A binder for this site on the CoA pyrophosphatase from a Halobacteriales archaeon faces a mixed chemical problem. It has to cover nonpolar side chains, accommodate the lysine and arginine beside them, and satisfy exposed backbone at the edge of a strand. Structures and binding changes here all come from computation, and none has been measured at the bench.

Target: MDTEKISRAVPKGLGVKGNSRAAVVVPLILGEKKEEILFTKRTDWLDEHPGQMSFPGGRYEQKDKILKRTAIREAGEEIGIQAHEIEFIGQLNECETITKYTITPFVARIPDREYDRNEEEVAEIVRYPIEALIAGDCFEWKEHTNGKETILLPYFYIEEDTIWGATARILVQLLEITTEWKY

Starting binder, 69 residues: MSRKEKIKKSIEFLEKLKDKENIELYMEVFAEEFGVDLSDVLGGSYSLTLEETLENARKFIKILKSKLQ

The predicted pose of the binder on its target:
Amino acid sequence: MDTEKISRAVPKGLGVKGNSRAAVVVPLILGEKKEEILFTKRTDWLDEHPGQMSFPGGRYEQKDKILKRTAIREAGEEIGIQAHEIEFIGQLNECETITKYTITPFVARIPDREYDRNEEEVAEIVRYPIEALIAGDCFEWKEHTNGKETILLPYFYIEEDTIWGATARILVQLLEITTEWKY
Amino acid sequence: MSRKEKIKKSIEFLEKLKDKENIELYMEVFAEEFGVDLSDVLGGSYSLTLEETLENARKFIKILKSKLQ
């Protein structure tokens, strides 16, 4: 993948006033013959979407001052990554969730090591090769209708996991910018 | 990882950064983590050039190194 395209990109903000803010790290493990992306699976069994695939991250708090610090803090809390291990490459376009959050996704290089999940928040840390996400028939656009319009939402099905929602929308941006992947 | 090893890795990481914004970000992050008062490193309220930021980073790194003894 060509990550220099991210560092040169000019990301689009949503400008949605009143939304709460969140930030995620889109974590890339880039080795000699390894290009992987890391996800977390949620532990919240009361959530309507148990095991939902997400990037490490969370809600902005005033003490963070800026969203990159939110991303660093939340990634550290969730997967035990150290601040000096998060090498930011650039930012992707912001996404709005149905819960009225605006998510700012920061792409970063992280070390190829085993991470220590916070068992209270994260059920599992999952890593997938970028090659598997672009080479397989794991992707589809699904139609969703609210009675007035039909919209297309991206879904990735890989092994036993489903990547959807904001995570899938962010993943589409990453793959489209950095690879020859076409949806 | 020990506190001294974290400081050493943080110095190595900060030394690799070449852009003003990341240098400033991580000086703040590491200062909070390791208990350094940035007023001893940073200049006034004016916007700094990259070269001035690199000079401040060198001063900050020197402070971090003193904690390894």

The binder begins with K9 and F13 of helix 1, and F30 of helix 2, gathered around the target's H84. Along helix 2, L25 and Y26 supply further packing, while E28 and E32 pair with the target's R69. Every mutation is made in the parent, the best binder so far, and judged against it.

The variant F13T/N22W/E32D is predicted to bind far more weakly. In the parent, F13 lies against the target's H84, I86 and E87, N22 grazes target K68 and F88, and E32 forms its salt bridge. The variant cannot be placed reliably, and the loss could come from the missing ring, the bulky tryptophan or the shorter acid.

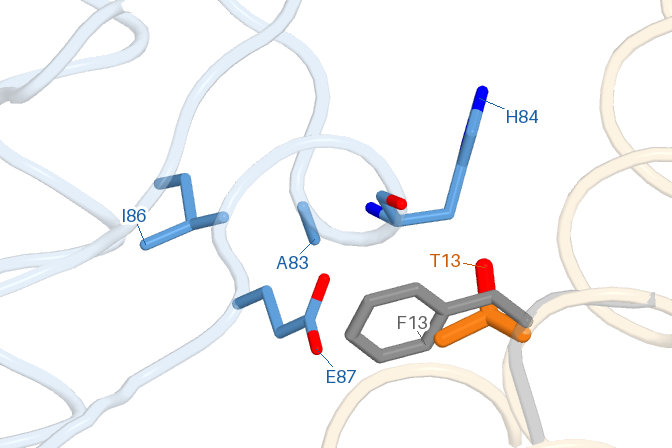
F13T overlaid on the parent's pose near target A83, H84, I86 and E87, with the old side chain gray, the new one orange and the target blue. These views use one predicted model apiece and draw its polar contacts as dashes; the description keeps to bonds found in a majority of the models.

With K9Y/V29N, predicted affinity is much lower. K9 rests on the target's H84, and V29 sits at the fringe of target R69, I72 and A83. Asparagine may be too polar for that partly greasy spot, or tyrosine too large at position 9, but no dependable pose emerges to distinguish them.

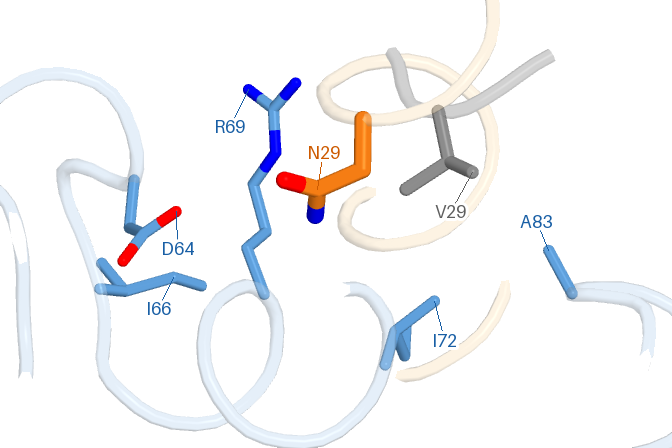
V29N overlaid on the parent's pose, with target D64, I66, R69, I72 and A83.

F30L alone is computed to be unfavorable. The parent's phenylalanine packs against the target's H84, whereas with leucine the docking becomes uncertain. Leucine is still hydrophobic, so the size or flat face of the ring probably matters.

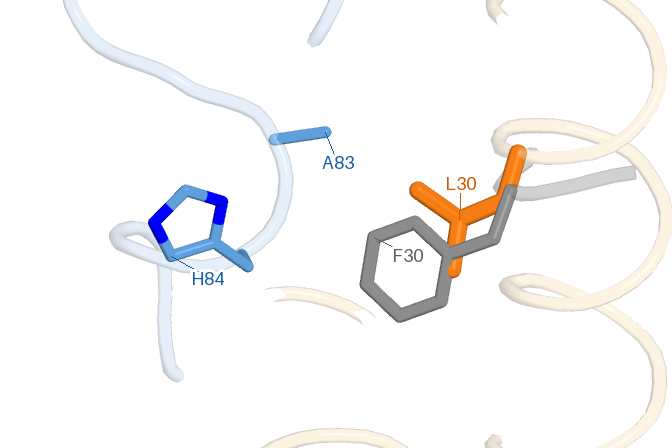
F30L beside target A83 and H84.

F13S is predicted to be deleterious, and its binding mode is unresolved. A small hydroxyl side chain presumably cannot cover the stretch of target H84, I86 and E87 that the phenyl ring spans.

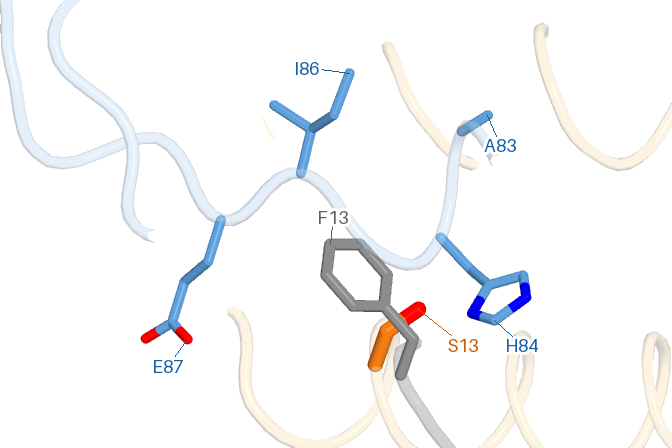
F13S with target A83, H84, I86 and E87.

N22V makes the modelled interaction much weaker. The asparagine only brushes the target's K68 and F88, which hardly explains why the complex becomes so uncertain without it. Its amide may have a polar role, or a β-branched residue may sit badly in helix 2.

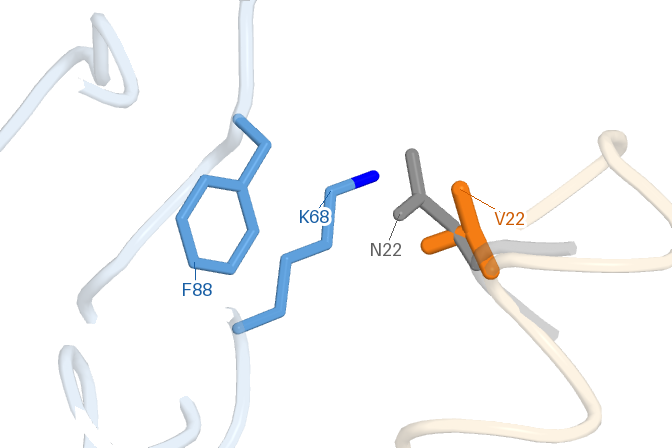
N22V near target K68 and F88.

K9A is predicted to bind more tightly and becomes the parent. Alanine keeps the lysine's contact with the target's H84, and the binder's M1 now packs on that histidine too. Trimming a long, charged side chain may make room for the N terminus, and alanine also suits a helix.

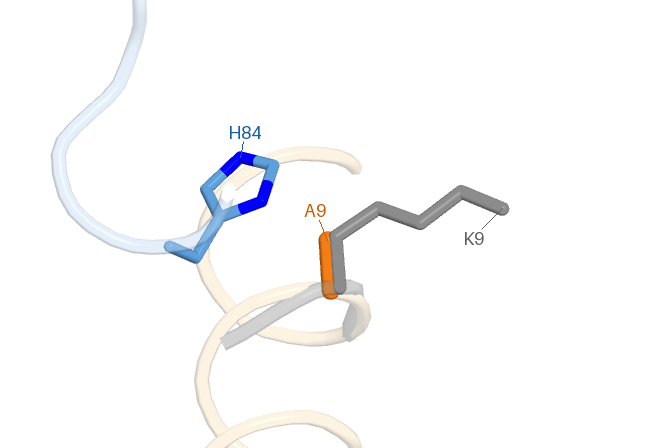
K9A next to target H84.

Predicted affinity is higher with E32D/L42V, and both mutations are kept. Aspartate holds the same salt bridge to the target's R69 as glutamate did, while position 42 in helix 3 has no persistent target contact before or after. The contacts leave the gain unexplained, though they suggest that E32D was not the main problem in the earlier triple mutant.

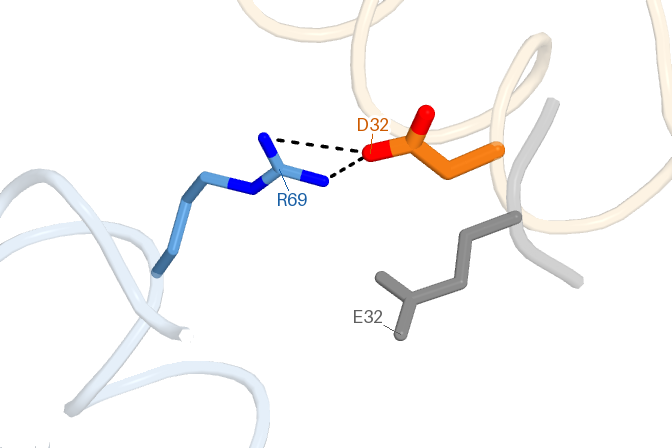
E32D with target R69.

N22M/Y26R is computed to be strongly unfavorable. The parent's Y26 packs against target I72 and F88 and hydrogen bonds to the backbone of target I86. Arginine would bring a flexible, charged chain into that nonpolar patch, but the sensitive N22 changes as well, and the variant has no trustworthy placement.

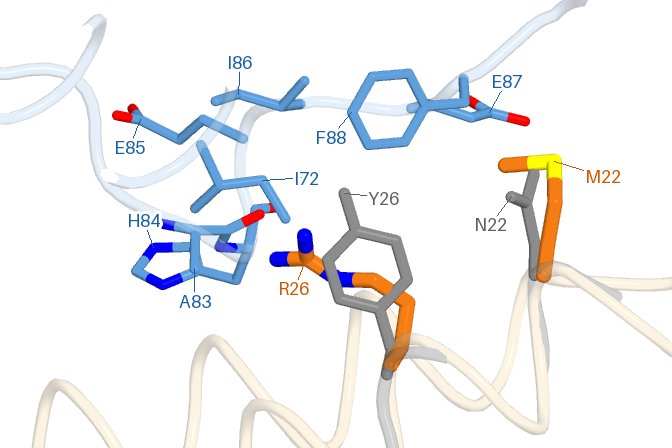
Y26R and N22M overlaid on the parent's pose, with target I72 and A83 through F88.

The modelled interaction also gets far weaker with F13R/L25F, whose docking is uncertain. L25 fits against the target's K68, R69 and F88, where a rigid ring might crowd its neighbors. Giving up the F13 ring, already costly with serine, could also account for the loss.

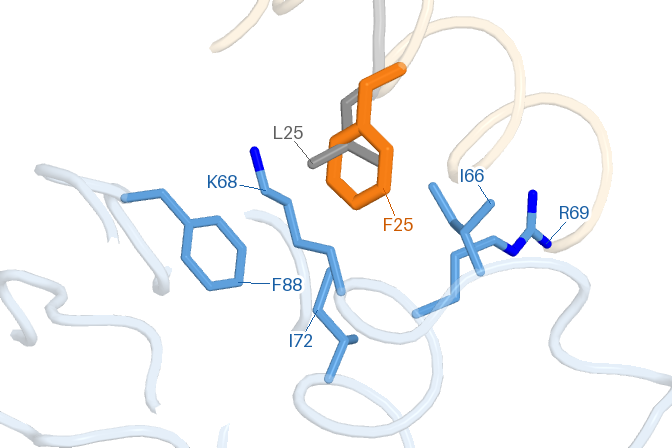
L25F among target I66, K68, R69, I72 and F88.

F13Q/F30L is predicted to bind much more weakly. It removes both rings from around the target's H84, including F30, which in this parent also packs on target A83. No reliable complex results, in keeping with the single mutations at each position.

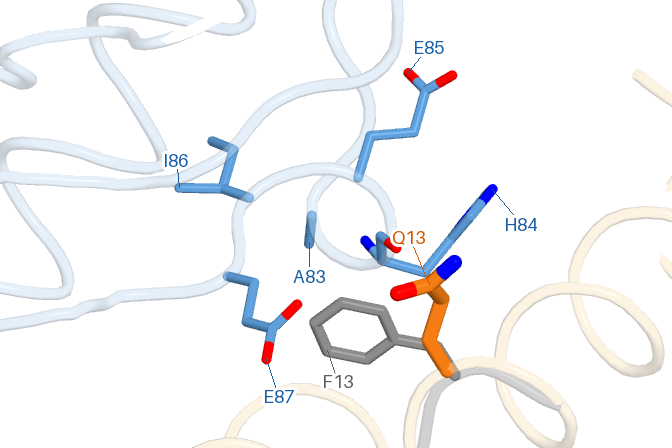
F13Q overlaid on the parent's pose, with target A83 through E87.

For M1S/S10L/N22I, predicted affinity falls sharply and the pose is in doubt. The parent's M1 packs on the target's H84, which S10 only skims, so both mutations disturb the histidine's surroundings. Isoleucine at position 22 also resembles the valine that fared so poorly, and may be enough by itself.

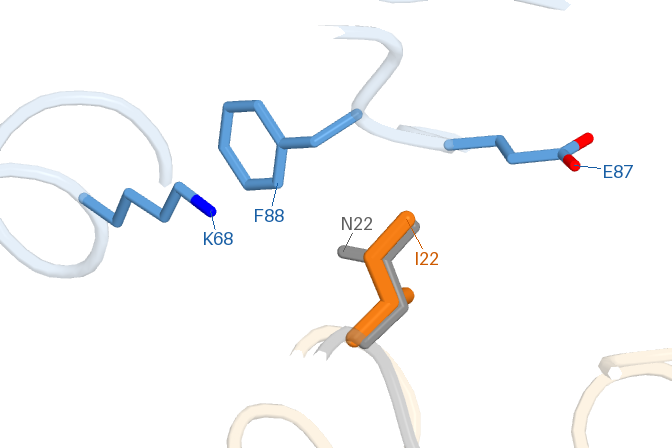
N22I overlaid on the parent's pose, near target K68, E87 and F88.

K6S/E21Q/L25A is predicted to be strongly deleterious. K6 has only glancing contact with target Q82 and H84, but E21 forms a salt bridge with target K68, and L25 packs against that same lysine. Removing the charge and the packing together plausibly loosens this side of the interface, although the variant's own contacts cannot be read with confidence.

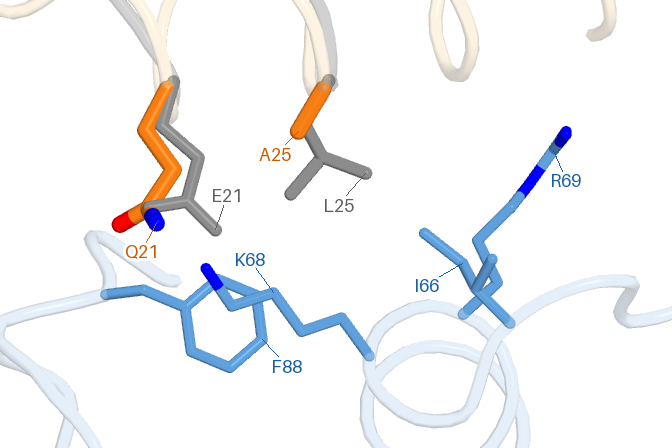
L25A and E21Q overlaid on the parent's pose, with target I66, K68, R69 and F88.

N22W/V29N is computed to be very unfavorable, again without a settled pose. Both parent residues touch the target lightly, N22 near K68 and F88, and V29 near R69, I72 and A83. Light contact need not mean spare room for an indole or tolerance of an amide, but neither mutation is tested alone.

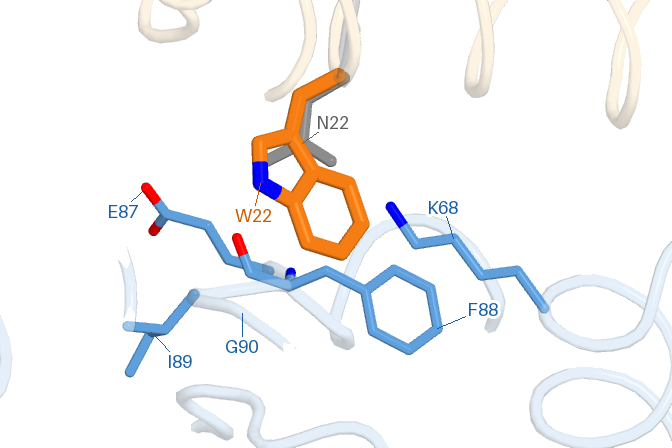
N22W overlaid on the parent's pose, with target K68 and E87 through G90.

K16R/D19S strengthens the modelled interaction and is carried forward. Neither position 16 in helix 1 nor position 19 in the following loop engages the target consistently, before or after. Any benefit is probably indirect, perhaps through the turn that sets helix 2 against helix 1.

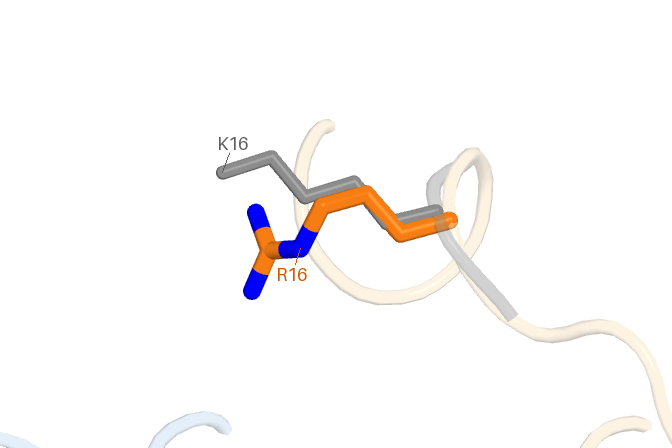
K16R, with no target residue close enough to draw.

Y26H is predicted to be roughly neutral, so the parent keeps its tyrosine. Histidine loses the packing on target I72 and F88, but retains the hydrogen bond to the target's I86 backbone and adds one to the backbone of its A83. The binder's L17 also comes to rest on target E87, and these gains seem to offset the lost packing.

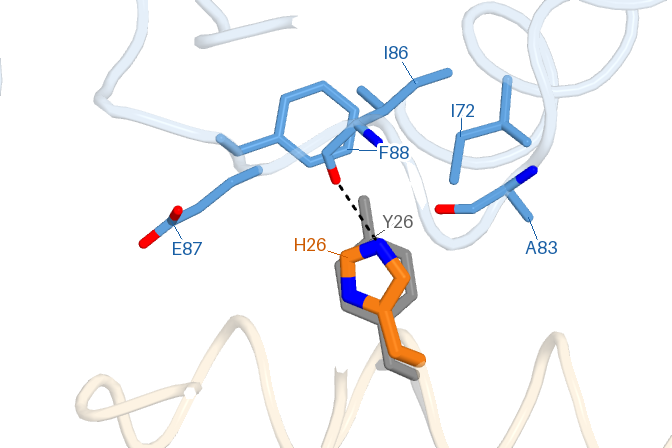
Y26H with target I72, A83, I86, E87 and F88.

K8R/Y46P/T53S is predicted to be beneficial and becomes the parent. These positions, in helix 1, a loop and helix 4 respectively, have no lasting target contact in either design, and L25 actually loses its packing on the target's R69. Proline might stiffen the loop, but the contacts offer no explanation and no single mutation can be credited.

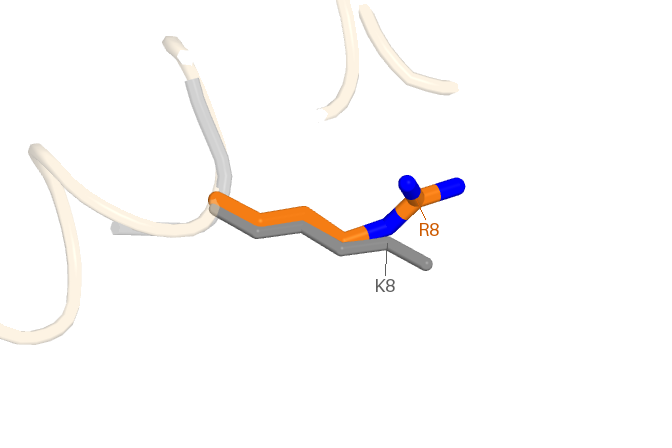
K8R, with no target residue within drawing range.

S2T/G44P leaves predicted affinity essentially unchanged and is not retained. Both are loop positions that make no regular contact with the target in parent or variant, which fits the lack of effect.

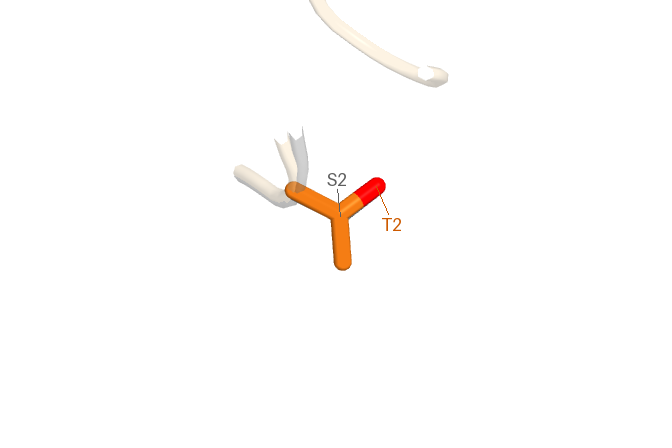
S2T, with no target residue near enough to show.

The best design overall carries K8R/K9A/K16R/D19S/E32D/L42V/Y46P/T53S and is predicted to bind far more tightly than the starting binder.

Final binder: MSRKEKIRASIEFLERLKSKENIELYMEVFADEFGVDLSDVVGGSPSLTLEESLENARKFIKILKSKLQ

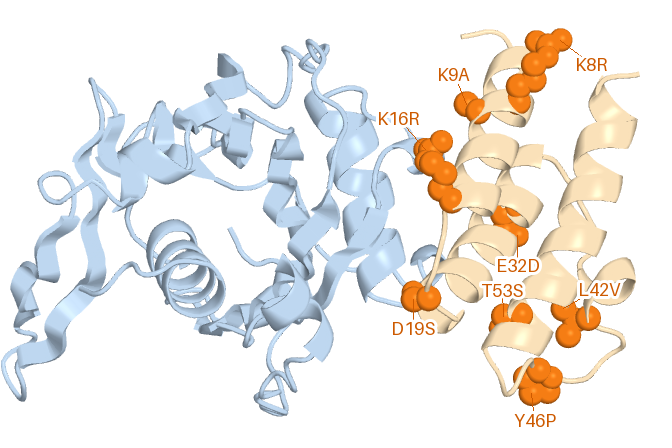
The whole final complex, with the target pale blue, the binder pale orange and the side chains that differ from the start as orange spheres.

Its interface is modelled with confidence. Here N22 hydrogen bonds to the backbone of the target's F88, a plausible reason why every variant replacing it fares badly, and V29 packs on the target's R69.

The predictions favor a binder that surrounds the target's H84 with aromatic rings at positions 13 and 30, a small alanine at 9 and the nearby M1. Position 26 suits a ring that can hydrogen bond to the target's I86 backbone, with tyrosine adding packing on target I72 and F88 and histidine doing about as well. Asparagine is preferred at 22, beside the target's strand. The acids E21 and D32 meet target K68 and R69, with L25 and V29 providing aliphatic packing alongside, although the case for E21, L25 and V29 rests on combined mutations. The changes to avoid are small or polar residues at 13, leucine at 30, hydrophobic residues at 22 and, less certainly, arginine at 26. With those contacts preserved, positions away from the interface offer room for further predicted gains.